Designing a minibinder against S-adenosylmethionine decarboxylase

A tryptophan on a β-strand is the landmark of this site on S-adenosylmethionine decarboxylase from a Myxococcales bacterium. Around it lie further strands, a helix and the protein's C-terminal tail.

Target sequence: MIELGWHWIVDAFDCDPQRLADVALLTRLLGEVPDALGLRRVGEPQVHVDEAEEPLVVGLVLLAESHFSIHARPRQRVLHADLFSCARFDVERCLLQLSQAYGFSEHRAHFFERSLPRAPGASAR

Starting binder, 83 residues: MSITYRFKNGRLYIEVSLEAYDADGKLKTFEVTFDADPDSSVEEIFEKFMRFLKENGLVLSEPFIEFFRSFLFVAYVLFKKAN

A model of the two together, with the target as the first chain:
């Protein structure tokens, strides 16, 4: 096996707290984001709401060769998203969809190749 | 590869962190920051990034180059919206 997958991780800041608390919005995005990327969903999205002192709305959906997850934190005004796929995917489209939904003004991202151990002289990452 | 952006004093700052092996075979981190104003183009920043790679002897595979370009484009869209 040569290539195992691509992993995109994003933290988004200064999000709209009401949007972050919106369970229906998160549930809809778990369907719409993979669909827009051409990534086939397997089964139904799973969504959990933790109503503790610091509310958390979290969801994930299994994709044929991947997964997509969202952790929304209304009090902190932060969104964490995670997309792993064995196929390459349109990061720009995903990020635009999330920004339109949650209204964040700042984000940070990591991009990883999930592959064999690197040898000396391998490409930068 | 890690990318962050910030808006400060009407300027966009893009911070990039990469890992690569140096000539001695040691894994090393390379960091660079680019800044722009509303008049700067996305292509100007992208060209600076490609120059940074060349000047440091870094080879970056096409998926990571696409990732940087995509991130840069969205950061710029959000920057323009805020200003």
């Amino acid at each position: 096996m040569i290539e195992l997958g691509w992993h995109w991780i994003v933290d988004a800041f200064d999000c709209d707290p009401q949007r972050l608390a919106d369970v229906a919005l998160l549930t809809r995005l778990l369907g719409e984001v993979p669909d827009a990327l051409g990534l086939r969903r397997v089964g139904e999205p799973q969504v959990h709401v933790d109503e503790a002192e610091e509310p958390l709305v979290v969801g994930l959906v299994l994709l044929a060769e991947s997964h997509f997850s969202i952790h929304a934190r209304p009090r902190q005004r932060v969104l964490h998203a995670d997309l792993f796929s064995c196929a390459r995917f349109d990061v720009e489209r995903c990020l635009l969809q999330l920004s339109q939904a949650y209204g964040f003004s700042e984000h940070r991202a990591h991009f990883f190749e999930r592959s064999l151990p690197r040898a000396p002289g391998a490409s930068a990452r | 590869m890690s990318i962050t952006y910030r808006f400060k004093n009407g300027r966009l700052y893009i911070e990039v962190s990469l890992e690569a092996y140096d000539a001695d075979g040691k894994l090393k981190t390379f960091e660079v920051t680019f800044d722009a104003d509303p008049d700067s183009s996305v292509e100007e920043i992208f060209e600076k990034f490609m120059r940074f790679l060349k000047e440091n002897g870094l080879v970056l595979s096409e998926p990571f180059i696409e990732f940087f370009r995509s991130f840069l484009f969205v950061a710029y869209v959000l920057f323009k919206k805020a200003n």

The binder lays its first strand along target residues 105 to 111, sets its second helix against the target's sheet and helix, and meets the tail with its second strand and a loop. Every structure and verdict here is a computed prediction, not a measurement. Each step makes one or more swaps in the parent, the best design so far.

1. Q: Is the Leu60Phe variant a stronger or weaker binder than the parent? A: Far weaker, by prediction. Leu60, in a binder loop, rests against Ala124 of the target's tail. With phenylalanine there, no reliable bound structure emerges. The broader, stiffer ring may not fit this spot. We keep leucine.

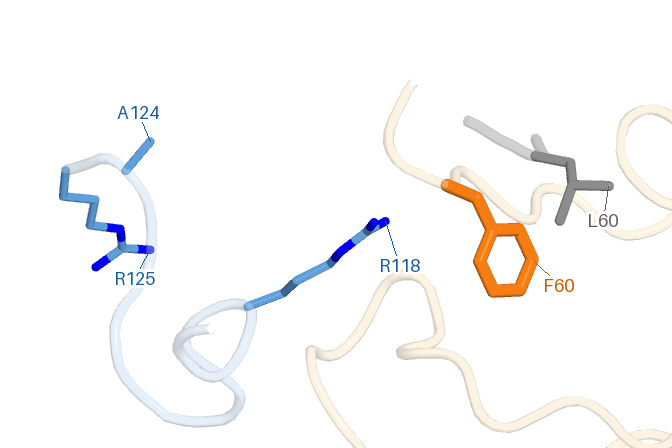
Leu60Phe near target Arg118, Ala124 and Arg125, with the old side chain gray, the new one orange and target residues blue. Here and below, any dashes link polar atoms that lie close in one sampled model; the text goes by what most predictions agree on, which may be fewer bonds.

2. Q: Should Phe64Asn go into an affinity-maturation round? A: No; it is predicted to undermine binding. From the binder's second helix, Phe64 lies against target Trp6, Phe111, Glu113 and Arg125. The variant cannot be placed on the target with confidence. A small polar amide is probably a poor substitute for a ring among aromatic neighbors, and Phe64 stays.

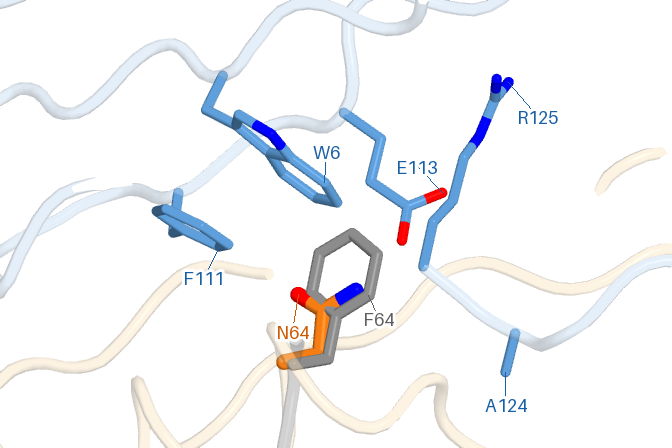
Phe64Asn with target Trp6, Phe111, Glu113 and Arg125.

3. Q: True or false: Ile3Val strengthens binding? A: False; predicted binding is essentially unchanged. Either residue in the binder's first strand makes a backbone hydrogen bond with target Ala109, and binder Ser2 now leans on target His110. Both side chains are β-branched and suit a strand, which may explain the tie. The parent stands.

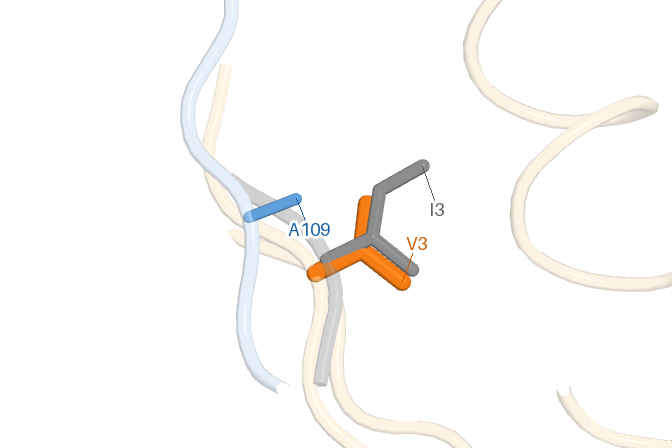
Ile3Val beside target Ala109.

4. Q: Does the Ser70Gly variant outperform the parent? A: Yes, it is predicted to bind better. Ser70, in the second helix, sits against target Glu92, which glycine only grazes. Binder Ser2 again picks up target His110. Glycine usually costs helix stability, so perhaps the compensation is extra room where the two helices meet. This variant becomes the parent.

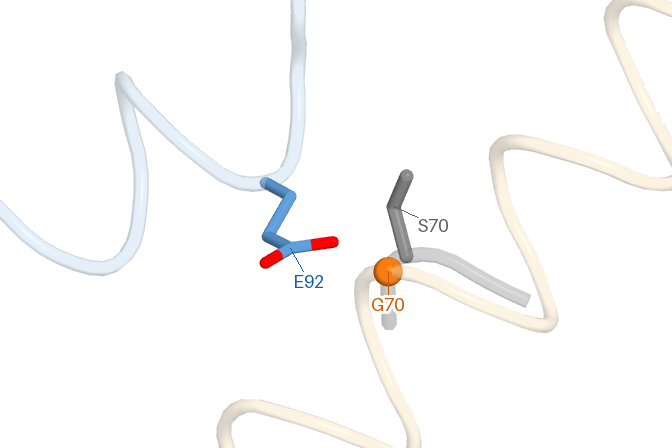
Ser70Gly facing target Glu92.

5. Q: Is binding enhanced by Tyr5Met + Lys81Arg? A: Yes, the modelled binding is enhanced. In the first strand, Tyr5 hydrogen-bonds to the backbone of target Ser105 and touches Glu106 and His107. Met5 instead pairs backbone to backbone with His107 and packs against it, while binder Arg6 and Phe7 settle onto target Glu106 and Ser105. Near the end of the second helix, Lys81 has no lasting target contact, and Arg81 just brushes target Leu96 and Gln100. Better strand pairing is a plausible cause, but neither swap is tested alone. Both go forward.

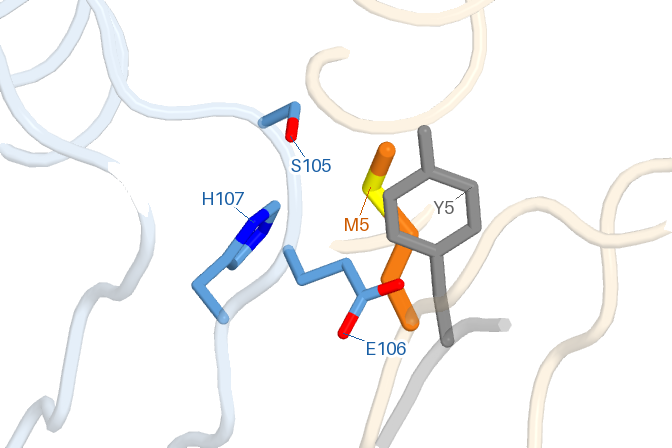
Tyr5Met along target Ser105, Glu106 and His107.

6. Q: Does the binder hold the target better with Phe67Glu? A: No, predicted binding is much worse. Phe67 reaches from the second helix onto target Trp8, Ala109, His110 and Phe111. With glutamate, the prediction finds no dependable complex. Burying a carboxylate on this largely nonpolar surface would mean stripping away its water for little return, a likely reason for the drop. We keep the ring.

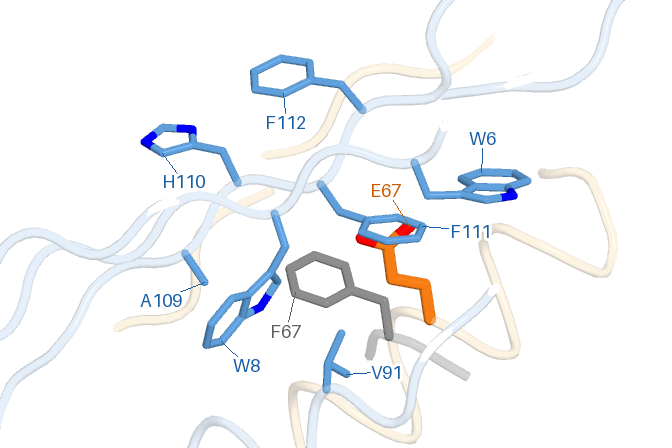
Phe67Glu, laid onto the earlier design's pose, with target Trp8, Ala109, His110 and Phe111.

7. Q: Is the Phe71Tyr variant stronger or weaker than the parent? A: Weaker, according to the prediction. Phe71, a helical turn beyond Phe67, lies on target His107 and Ala109. Tyrosine keeps these, adds target Trp8, Val91 and Leu95, and hydrogen-bonds to His107; binder Arg6 also gains a salt bridge with target Glu106. But binder Phe67 loses target Ala109 and His110. The hydroxyl may force a rearrangement that costs more than the new contacts repay. Phe71 remains.

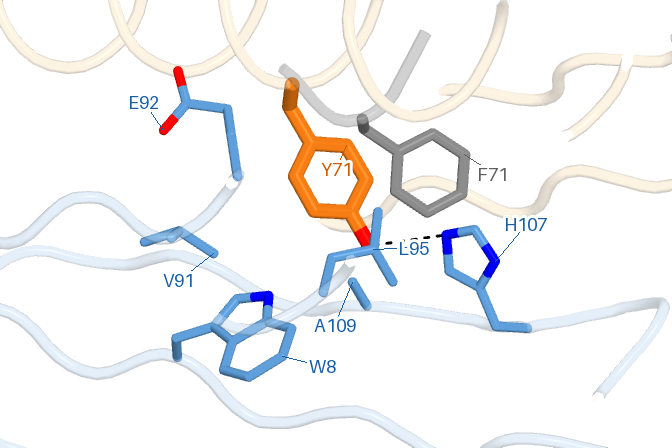
Phe71Tyr among target Trp8, Val91, Leu95, His107 and Ala109.

8. Q: Does Leu78Val belong in an affinity-maturation round? A: Yes; it is expected to boost binding. Late in the second helix, Leu78 contacts target Ser99 and Ser105, whereas valine meets Phe104, Ser105 and His107. Binder Arg81 now hydrogen-bonds to the backbones of target Ser99 and Phe104, and binder Phe71 reaches target Arg108. The shorter side chain seems to let this end of the helix seat more closely. Val78 joins the parent.

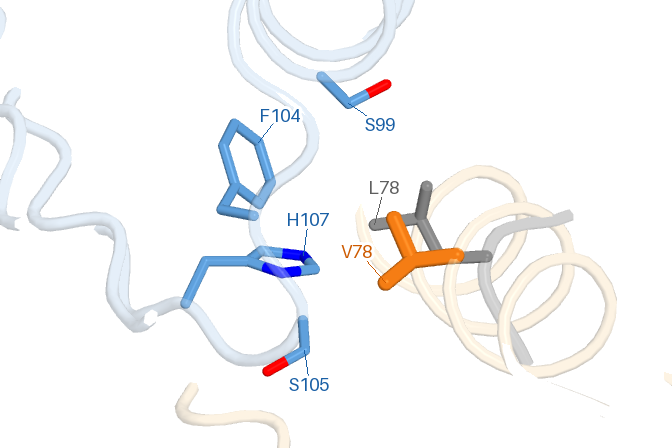
Leu78Val with target Ser99, Phe104, Ser105 and His107.

9. Q: True or false: Val74Ala strengthens binding? A: False; computed binding gets far weaker. Val74, in the second helix, nestles against target Leu95 and Leu96. Alanine still touches both and adds Glu92, so the local contacts alone do not explain the fall. It may simply fill the greasy space less well. Elsewhere, binder Phe7 loses its backbone hydrogen bond to target Glu106, and binder Phe67 and Phe71 lose target His110 and Arg108, respectively. Valine stays.

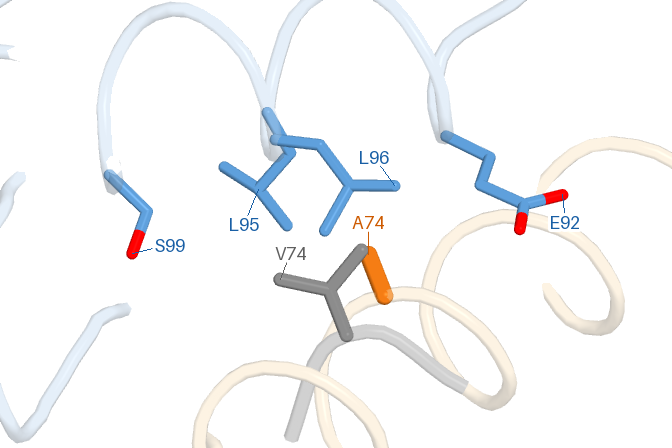
Val74Ala against target Glu92, Leu95 and Leu96.

10. Q: Does Met1Asn + Glu62Met outperform the parent? A: No, it is predicted to underperform badly. At the start of the first strand, Asn1 keeps the backbone hydrogen bond with target Phe111. In the second helix, Met62 only skims target Arg88, as Glu62 does in this parent. The losses lie elsewhere: binder Phe7, Glu19 and Ala20 let go of target Glu106, Arg125 and Ala124, respectively. The contacts do not reveal which swap is responsible, and we keep neither.

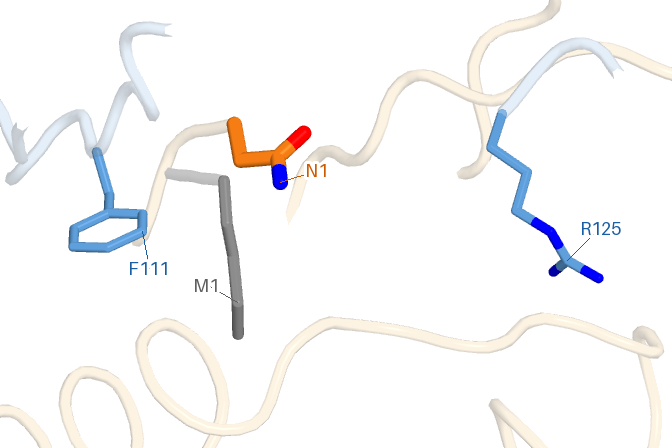
Met1Asn near target Phe111 and Arg125.

11. Q: Is binding enhanced by Arg6Leu + Ala20Ile? A: No, it is greatly diminished in the prediction. Arg6, in the first strand, lies against target Glu106, and Ala20, in the second, against target Ala124. The variant yields no trustworthy bound arrangement. Leucine removes a positive charge beside an acid, and isoleucine may crowd the tail; either or both could be at fault. The parent is unchanged.

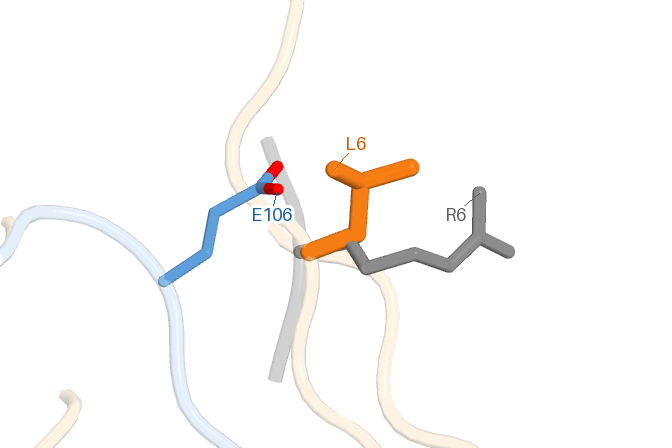
Arg6Leu, laid onto the earlier design's pose, beside target Glu106.

12. Q: Does the binder grip the target better with Phe73Arg? A: Yes, better, as modelled. Phe73, in the second helix, rests on target Glu92. Arginine preserves that packing and adds a salt bridge to the same residue, although binder Phe71 loses target Arg108. A long chain with a positive tip probably suits this acid better than an uncharged ring does. Arg73 is carried forward.

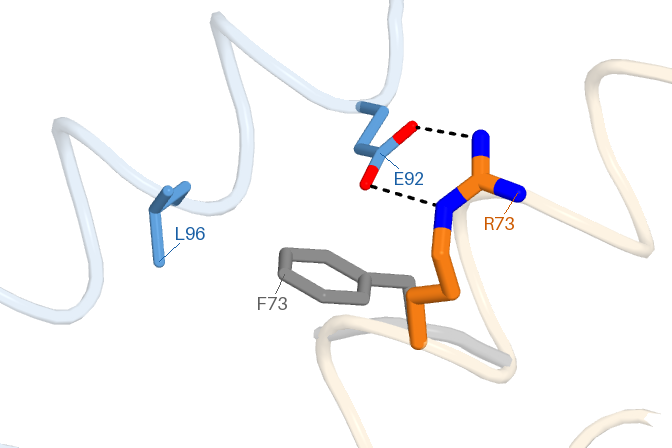
Phe73Arg with target Glu92 and Leu96.

13. Q: Is the Phe64Lys variant stronger or weaker than the parent? A: It is predicted to be much weaker. The parent's Phe64 contacts target Trp6, Phe111 and Arg125; lysine touches only Glu113. Other contacts go too, including binder Glu62's salt bridge with target Arg88 and binder Leu58's packing on target Ala124. Together with step 2, this suggests that polar side chains, neutral or positive, cannot replace the ring's packing. Phe64 is retained.

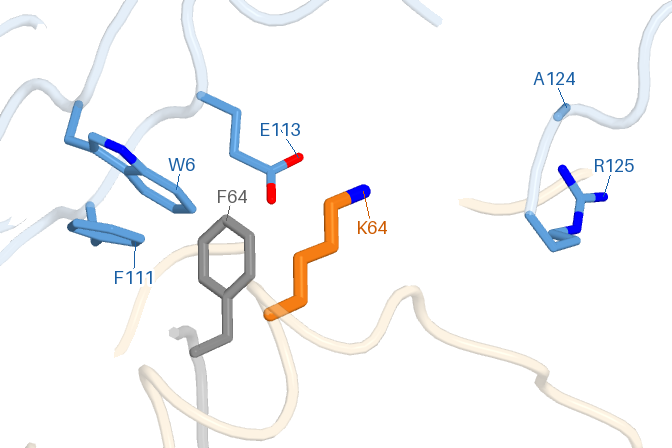
Phe64Lys with target Trp6, Phe111, Glu113 and Arg125.

14. Q: Should Leu58Tyr + Glu62Phe go into an affinity-maturation round? A: No; the pair is expected to undermine binding severely. The binder's loop residue Leu58 touches target Ala124, and Glu62 in this parent forms a salt bridge with target Arg88. No convincing complex is found for the variant. Extra bulk by the tail or loss of the charge pair could explain it. Glu62 is also replaced in step 10, but never alone, so its share is uncertain. Both swaps are dropped.

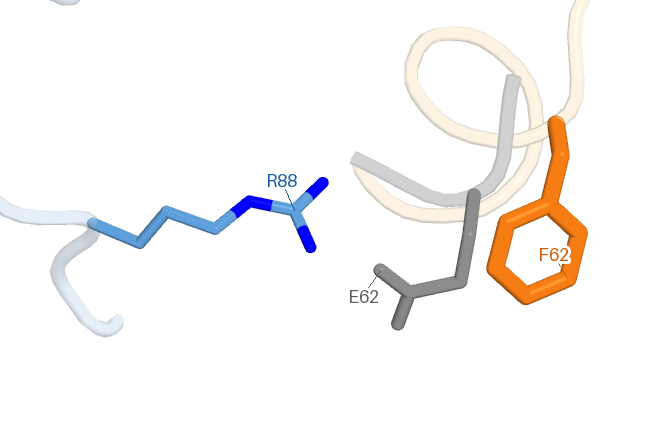
Glu62Phe beside target Arg88.

15. Q: True or false: Pro63Gly strengthens binding? A: False; predicted binding gets weaker. Early in the second helix, Pro63 presses on target Trp6 and Arg88. Glycine makes only glancing contact with target Trp6, Phe111 and Glu113. Binder Ser61 gains a hydrogen bond to Glu113, but binder Phe64 loses Trp6, and binder Ala20 and Leu58 lose target Ala124. Proline probably supplies both a surface for the tryptophan and a rigid start to the helix. It stays.

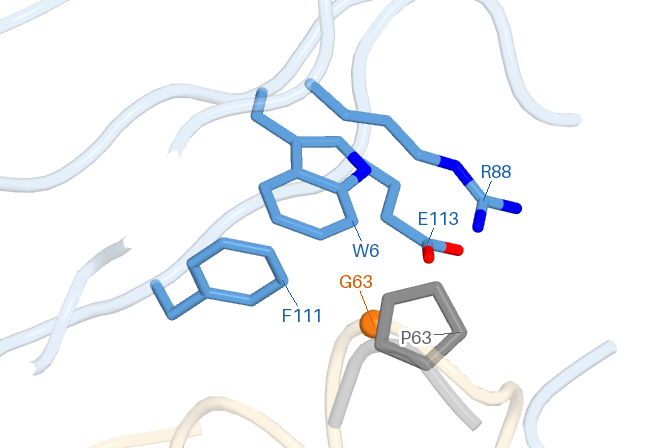
Pro63Gly with target Trp6, Arg88, Phe111 and Glu113.

16. Q: Does the Gly70Lys variant outperform the parent? A: No, it underperforms in the prediction. Gly70 hardly reaches target Glu92, while lysine packs against Val91 and Glu92 and forms a salt bridge with target Asp90. Yet binder Phe67 loses target Trp8 and Val91, and binder Val74 trades target Leu96 for Glu92. Since glycine also beats serine, we can infer that a side chain here hinders the helix from seating. Gly70 remains.

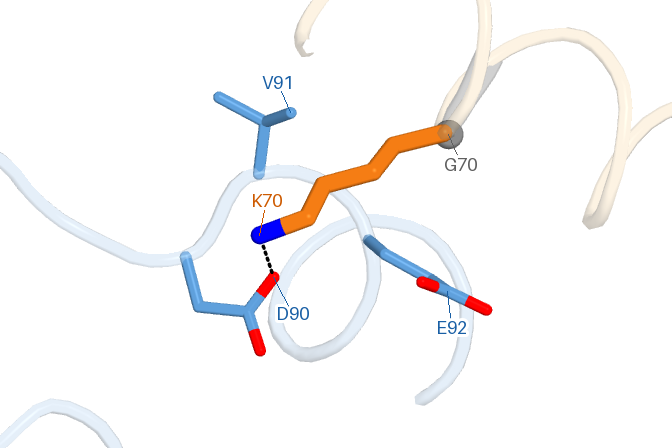
Gly70Lys facing target Asp90, Val91 and Glu92.

The best design overall comes from step 12 and carries Tyr5Met + Ser70Gly + Phe73Arg + Leu78Val + Lys81Arg. Its modelled interface is confident, and its predicted binding is far better than that of the starting design.

Final sequence: MSITMRFKNGRLYIEVSLEAYDADGKLKTFEVTFDADPDSSVEEIFEKFMRFLKENGLVLSEPFIEFFRGFLRVAYVVFKRAN

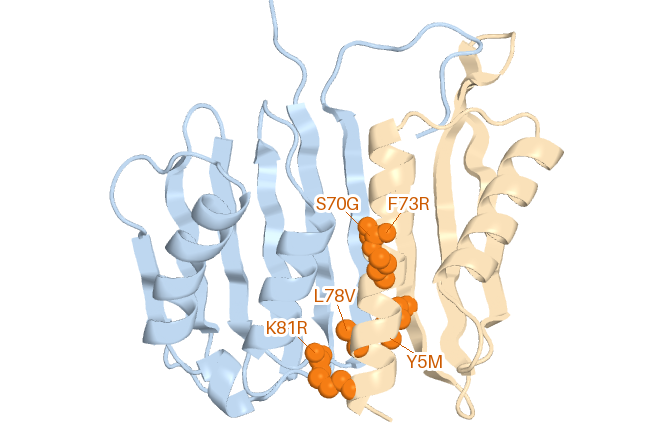
The whole final complex, with the target pale blue, the binder pale orange and side chains that differ from the start as orange spheres.

So what does this target want? The predictions favor a binder strand whose residues 1, 3 and 5 pair through their backbones with target Phe111, Ala109 and His107, with isoleucine or valine equally acceptable at 3. On the binder's helix, they favor proline at 63 against target Trp6, phenylalanines at 64, 67 and 71 over the target's sheet, and valines at 74 and 78 beside target Leu95 and Phe104, respectively. Glycine is preferred at 70, and arginine at 73 opposite target Glu92. Binder Glu62 and Arg81 supply polar contacts at the edges, though neither is tested alone.

The predictions disfavor polar replacements at binder positions 64 and 67, a hydroxyl on the ring at 71, less bulk at 63 or 74, and more at 70 or at 60 beside the target's tail. A new hydrogen bond or salt bridge appears worthwhile only when it leaves the central nonpolar packing intact.